# A minibinder against a Roseobacteraceae NIPSNAP domain

The target was a NIPSNAP domain-containing protein from Roseobacteraceae.

Target sequence: MITCFLKYEIDPAKVADFEIYAKAWIHNINCMGGTHHGYWLPSEGPSDLAWCAFSFPSLADYETYRVEMETDPGCIAAYDHSERTKCIRRWDRHFTRPVLTGESPADLGLM

Starting binder: HEKVTLEKLERLLKRFLKIVREKGPKVSMEAKHEVASGLRAYKQQNGSSEKFEKFRAEAVSVLRQVPVRRFIN

In silico complex, binder last:
Amino acid sequence: MITCFLKYEIDPAKVADFEIYAKAWIHNINCMGGTHHGYWLPSEGPSDLAWCAFSFPSLADYETYRVEMETDPGCIAAYDHSERTKCIRRWDRHFTRPVLTGESPADLGLM
Amino acid sequence: HEKVTLEKLERLLKRFLKIVREKGPKVSMEAKHEVASGLRAYKQQNGSSEKFEKFRAEAVSVLRQVPVRRFIN
């Protein structure tokens, strides 16, 4: 399993446009073999930073999704919305190996 | 919904390559979609195998040579 983290630099005057974009991508990824973990929008702190995370079972599954999205009407609509509104200024994308389950220190052999 | 076979996926990929060669990458978007959606449907119906994963790696590599939009996600 791989998890992609995205950091977005957004136009703070266009957070509502970005929220529409975020909702569309949660749906799109969940429909196309991924698991979306959600978006985090500005609240307290910087007015122009947002985050999201989503997972795929493998890099091969993610790469298949990257090809399929190019012709998916929902993905195209979300892309066109971001290009039209200019709500996103910059982004950074990071691929990680998730650790999603916890264990007690005793069960981990630390005690 | 229709059963997807490796033989069908091979035919779809060959059709895509023929269209790209004859008409260019933008005209080939429907054929690209058929291959990509077929790969996902095959895995959903049949799971993974070494033969399928080798085919998928090649197909994805070929399909990615003709990007249209710079998607973030």

None of these binders was made or assayed; all structures and binding effects are predictions.

## 1. R40->N/F71->L

In the starting binder, R40 on helix 2 formed a salt bridge with target E68 and lay against M32. F71, in the binder's C-terminal tail, nestled among target W25, M69, E70, C75, I76 and Y79. With both swapped, predicted affinity fell, and the starting design remained the current lead. No reliable pose emerged. Lost charge pairing and poorer filling of a largely hydrophobic pocket were both plausible causes.

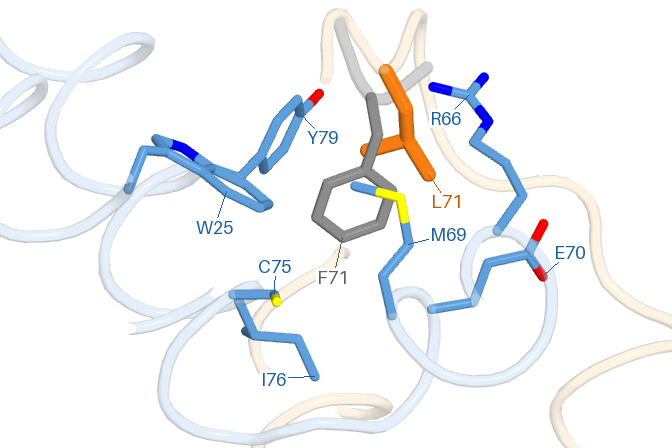
F71->L, with the old side chain in gray, the new one in orange, and target W25, R66, M69, E70, C75, I76 and Y79 in blue. Each close-up shows one of several predicted models, with close polar atoms joined by dashes; the text follows the consensus of the predictions, so the two can differ.

## 2. R69->G

Binder R69, also in the tail, rested on target I76 and Y79. Glycine here lowered predicted affinity, and the swap was dropped. The variant could not be placed with confidence, but removing the side chain probably sacrificed that packing and made the tail more flexible.

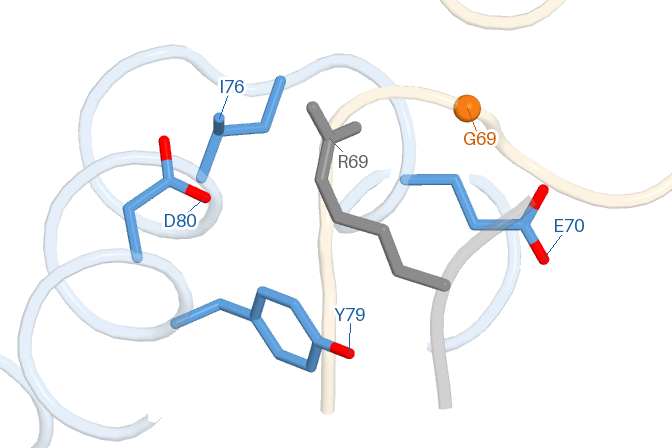
R69->G, laid onto the earlier design's pose, with target E70, I76, Y79 and D80.

## 3. S37->N/K43->N

On binder helix 2, S37 grazed target E68, while K43 formed a salt bridge with target D61. Predicted affinity fell with the two asparagines, and neither was kept. The bound geometry was uncertain. A short, neutral amide cannot reproduce lysine's ion pair, which may have explained the loss, although the swaps were not tried separately.

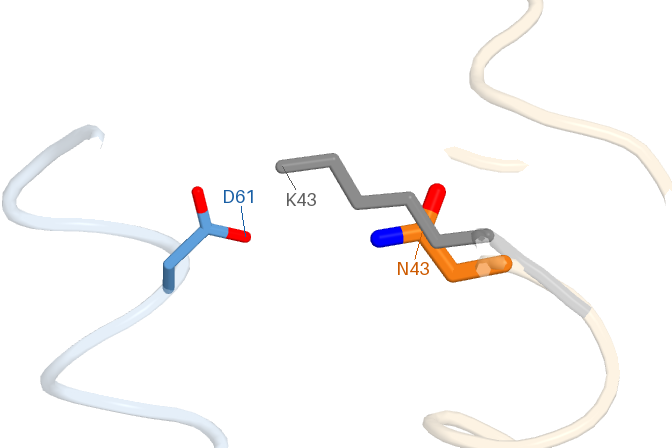
K43->N beside target D61.

## 4. V66->F

V66, at the end of binder helix 3, made only glancing contact with target E70. Predicted affinity rose sharply with phenylalanine, and this variant became the current lead.

The ring itself made no lasting contact with the target. Elsewhere, binder K32 gained packing against target E70, and binder R64 against the like-charged target R66, while binder A36, L39 and R40 lost some packing. These shifts did not readily explain the gain; the ring may instead have steadied the junction of helix and tail.

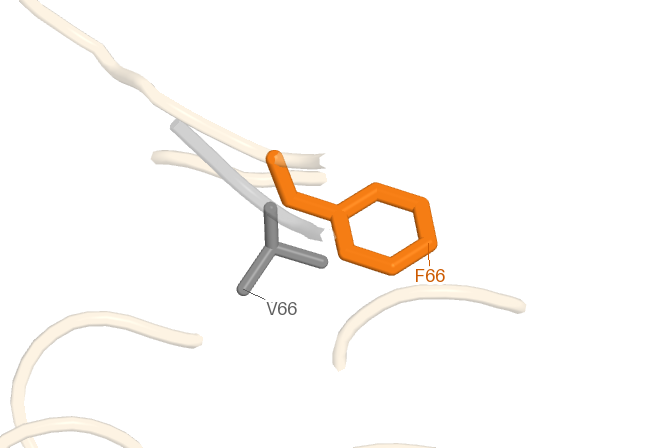
V66->F, with no target residue near enough to be drawn.

## 5. R64->K/R69->N

In the current lead, R64 on helix 3 paired with target E63 and leaned on R66 and V67. Binder R69 lay on target I76 and Y79 and formed a salt bridge with D80. The double swap brought a steep fall in predicted affinity and was discarded.

K64 kept only the salt bridge. N69 left the arginine's partners for hydrogen bonds to target E70 and the R66 backbone. The new polar contacts apparently could not make up for what the longer side chains had supplied.

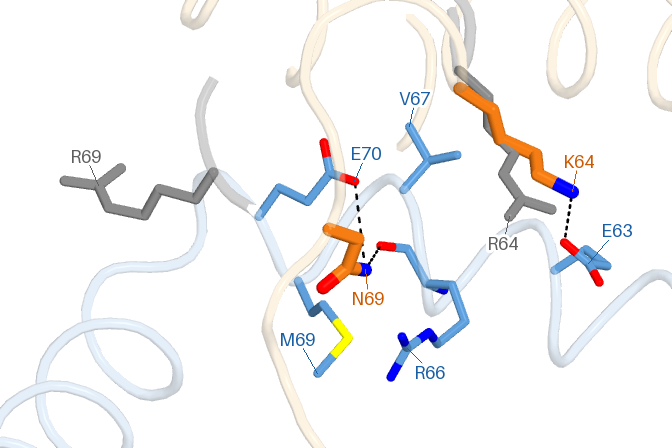
R69->N and R64->K, with the old binder laid onto the new pose, near target E63, R66, V67, M69 and E70.

## 6. L63->Q/R69->K

Binder L63 on helix 3 touched target V67, and binder R69 reached target I76, Y79 and D80. Predicted affinity fell, leaving the current lead in place. Q63 still met V67, but K69 retained only Y79. Positive charge alone may not have been enough at position 69, though a polar amide against valine could also have carried a cost.

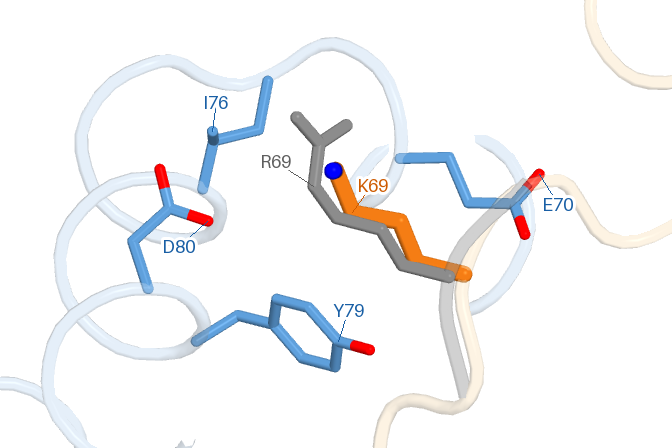
R69->K with target E70, I76, Y79 and D80.

## 7. K32->P/L63->R

K32 on binder helix 2 formed a salt bridge with target E70 and, like binder L63, lay against target V67. This pair of swaps lowered predicted affinity greatly and was set aside. P32 merely brushed V67, while R63 contacted V67 and took over the pairing with E70. Proline lacks the backbone NH that a helix uses for hydrogen bonding, so a weakened helix 2 was a likely factor, possibly compounded by the new charge beside a hydrophobic residue.

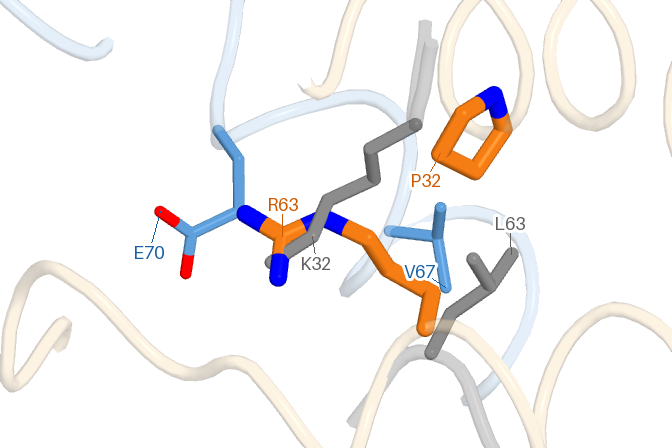
L63->R and K32->P with target V67 and E70.

## 8. R64->D/R69->E

Binder R64 and R69 formed salt bridges with target E63 and D80, respectively. When both charges were reversed, predicted affinity fell steeply, and the current lead stood. There was no dependable model of the complex, but carboxylates facing acidic partners would be expected to turn attraction into repulsion.

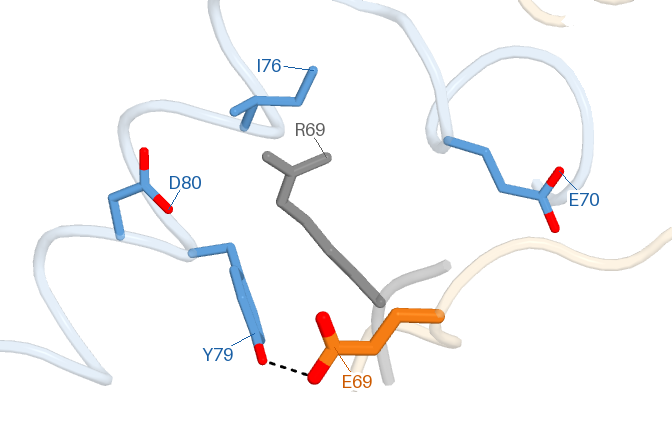
R69->E with target E70, I76, Y79 and D80.

## 9. R56->F/R64->K

R56 on binder helix 3 touched target A60, paired with D61 and hydrogen-bonded to T64. Binder R64 contacted target E63, R66 and V67. A fall in predicted affinity ruled this variant out. F56 lay on target A60 and E63 without the polar bonds, and K64 again kept only its salt bridge. Both variants containing K64 had lost ground, hinting that arginine suited that position better, but neither isolated the swap.

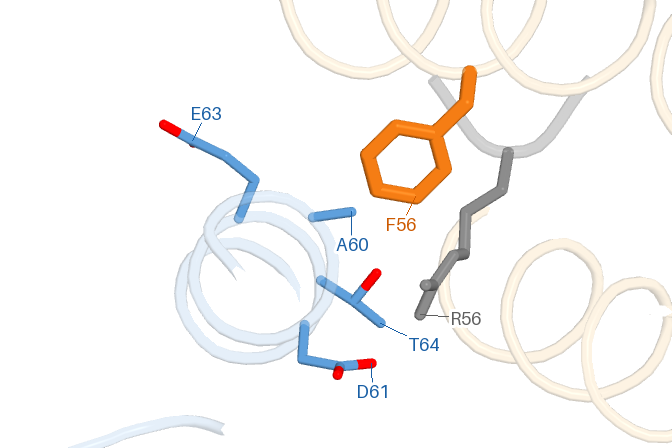
R56->F with target A60, D61, E63 and T64.

## 10. R56->M

Binder R56, the partner of target A60, D61 and T64, was next swapped alone. Predicted affinity was essentially unchanged, and the current lead kept its arginine. M56 rested on T64 with neither salt bridge nor hydrogen bond. Those bonds seemed to offer little net benefit, perhaps because water competed for them or because methionine's packing compensated.

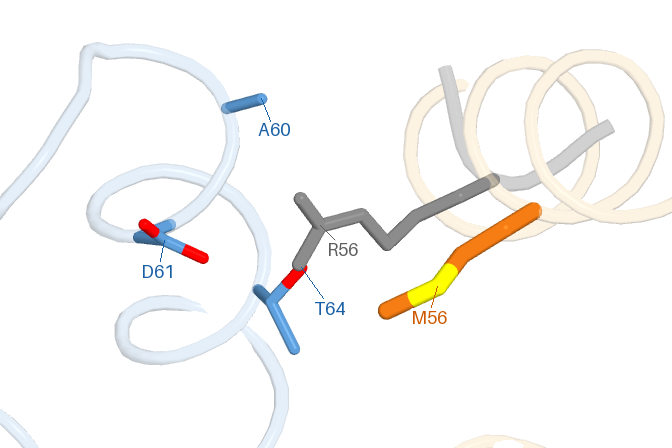
R56->M with target A60, D61 and T64.

## 11. R15->K/P67->Q

R15 on binder helix 1 had no persistent target contact, and P67, at the start of the binder's tail, skimmed target E70. Predicted affinity rose, and both swaps entered the current lead. K15 stayed out of the interface, whereas Q67 settled against E70, and binder A36 and L39 regained contact with target V67 and T64. Freeing the tail from proline's constraint may have improved the fit, though a contribution from K15 could not be excluded.

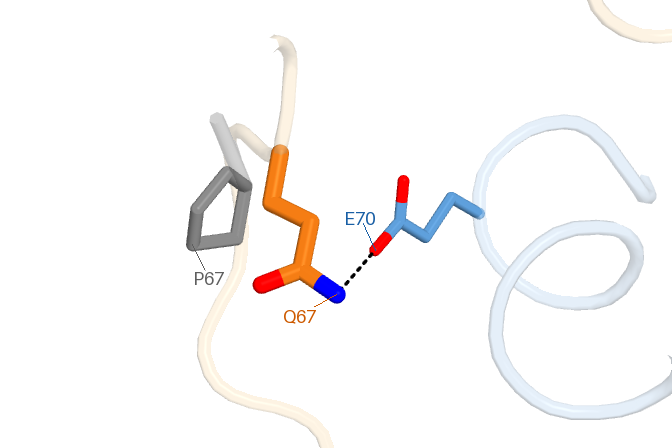
P67->Q beside target E70.

## 12. A36->Y/R40->E

Binder A36 on helix 2 sat against target V67 and E68. One turn along, R40 touched target M32 and paired with E68. Predicted affinity dropped heavily, and the variant was rejected. It yielded no trustworthy pose. Tyrosine probably crowded a closely packed spot, and glutamate would be expected to repel E68.

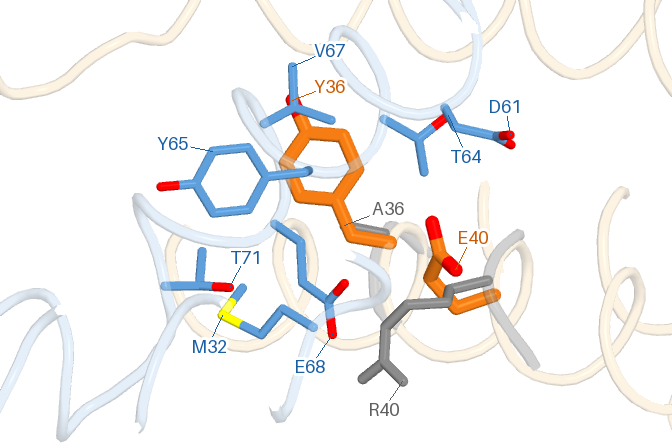
R40->E and A36->Y, laid onto the earlier design's pose, with target residues including M32, T64, V67 and E68.

## 13. A36->L/R56->M

Binder A36 faced target V67 and E68, while binder R56 engaged target A60, D61 and T64. The result was a large fall in predicted affinity, and the current lead was retained.

L36 kept alanine's partners, but M56 scarcely reached T64. Along binder helix 2, M29 lost its packing and H33 its hydrogen bond with target T71, and L39 parted from target T64. Since R56->M alone had been neutral in an earlier lead, leucine was the likelier cause, its bulk perhaps wedging the helices apart.

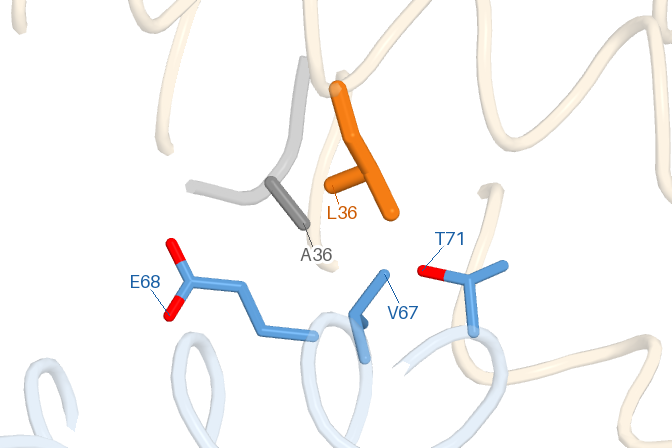
A36->L with target V67, E68 and T71.

## 14. R40->M/E53->A

Binder R40 contacted target M32 and E68, whereas E53 on binder helix 3 only grazed target A60. Predicted affinity fell sharply, so neither swap was carried forward. M40 lay against target T64 and E68 without an ion pair, and A53 had no stable contact. Methionine had been an adequate substitute at position 56, but position 40 appeared to need the charge, with the caveat that E53 changed too.

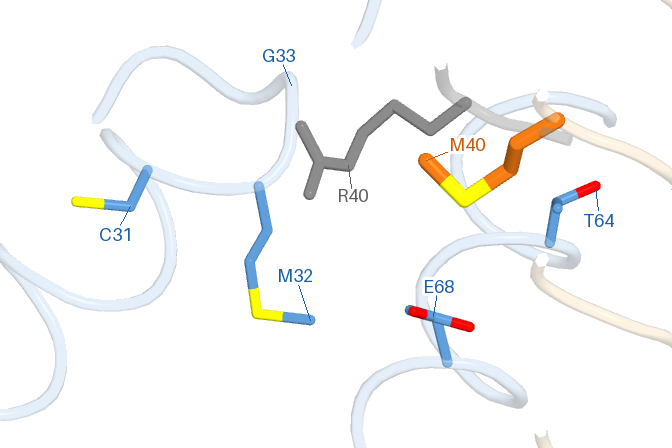
R40->M with target C31, M32, G33, T64 and E68.

## 15. I19->L/K32->R

I19 on binder helix 1 lay outside the interface; binder K32 touched target T71 and formed a salt bridge with E70. Together the swaps raised predicted affinity, giving a new current lead.

L19 made no steady contact, and R32 kept only T71. In the binder's tail, Q67 gained a hydrogen bond to the backbone of target R66, and the backbones of V68 and R69 bonded to target E70, while R69 lost its salt bridge to target D80. A better-seated tail may have outweighed the lost ion pairs, though which swap caused this was unresolved.

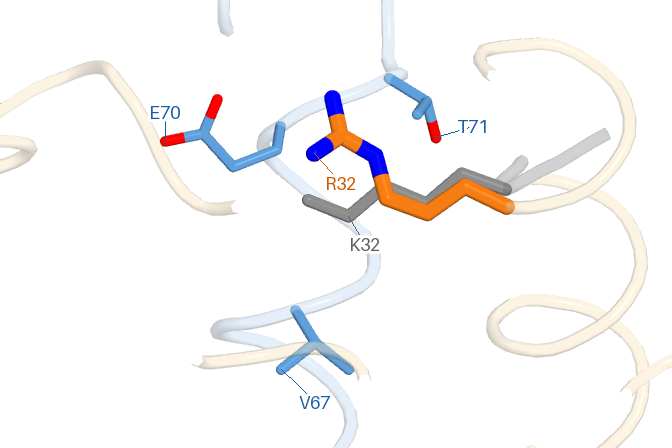
K32->R with target V67, E70 and T71.

## 16. V20->L/K43->R

V20 on binder helix 1 had no regular target partner, and binder K43 paired with target D61. Predicted affinity rose, and the variant became the current lead. L20 remained off the interface and R43 preserved the salt bridge. Binder R69 gained a hydrogen bond to the backbone of target E70, while binder F71 lost touch with target I76. The contacts offered no clear explanation; better pairing by the guanidinium group and better packing within the binder were both possible.

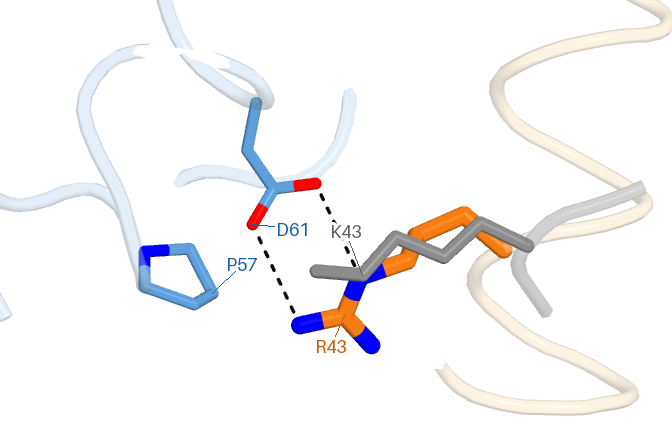
K43->R with target P57 and D61.

## 17. R40->L/V68->H

Binder R40 lay on target M32 and paired with E68, and the backbone of V68, in the binder's tail, hydrogen-bonded to target E70. Predicted affinity fell far below that of the current lead, and the swaps were dropped. No convincing pose was found. Every variant lacking R40 had fared worse, pointing to the lost salt bridge, although each carried a second swap and histidine may have disturbed the tail here.

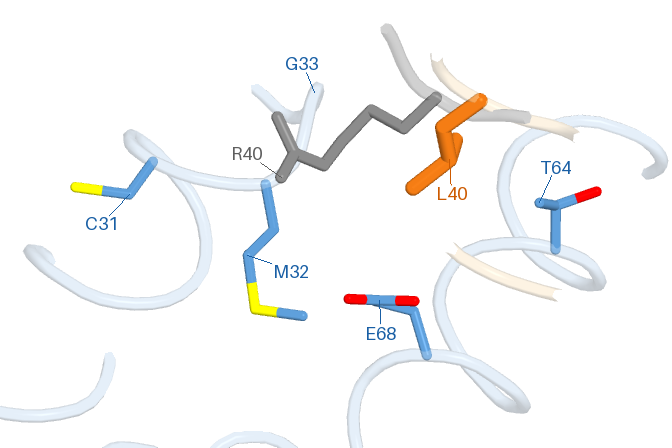
R40->L with target C31, M32, G33, T64 and E68.

## The final design and what the target favors

The best design was variant 16, carrying R15->K/I19->L/V20->L/K32->R/K43->R/V66->F/P67->Q. Its predicted affinity was far above the starting binder's, and its interface was modelled with confidence.

Final binder: HEKVTLEKLERLLKKFLKLLREKGPKVSMEARHEVASGLRAYRQQNGSSEKFEKFRAEAVSVLRQFQVRRFIN

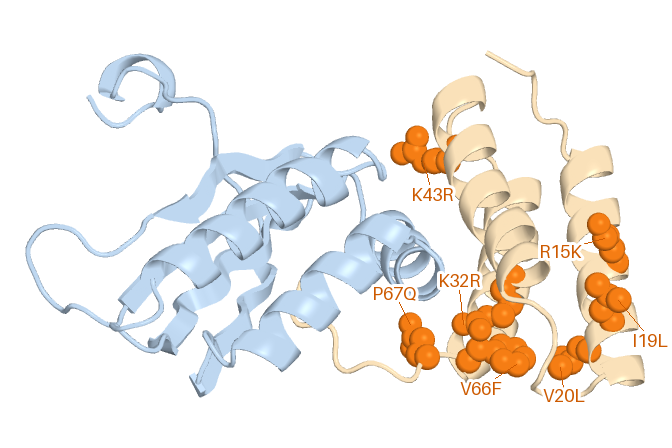
The final complex, with the target in pale blue, the binder in pale orange and side chains that differ from the start as orange spheres.

The predictions favored a binder that met the target's acidic helix with positive charges: arginine at 40 for target E68 and a basic residue at 43, arginine in the best design, for target D61. The charge at binder position 56 was dispensable when methionine took its place. Close packing appeared to call for a small residue at 36, with nonpolar L39, V60 and L63 covering target T64 and V67, and binder M29, R32 and H33 meeting target T71.

In the binder's tail, the favored arrangement had Q67 through R69 around target E70, the long R69 side chain on target I76 and Y79, and aromatic F71 in the pocket by target W25. Binder I72 lay among target L6, Y8, I88 and W91, and binder N73 hydrogen-bonded to target Y8, Y21 and Y39, though neither was varied. Phenylalanine at binder position 66 gave a large predicted gain without steady target contact.

The predictions argued against shortening binder R69 and, on the less direct evidence of paired swaps, against acidic residues at 40, 64 or 69, neutral residues at 40 or 43, bulk at 36, and proline at 32.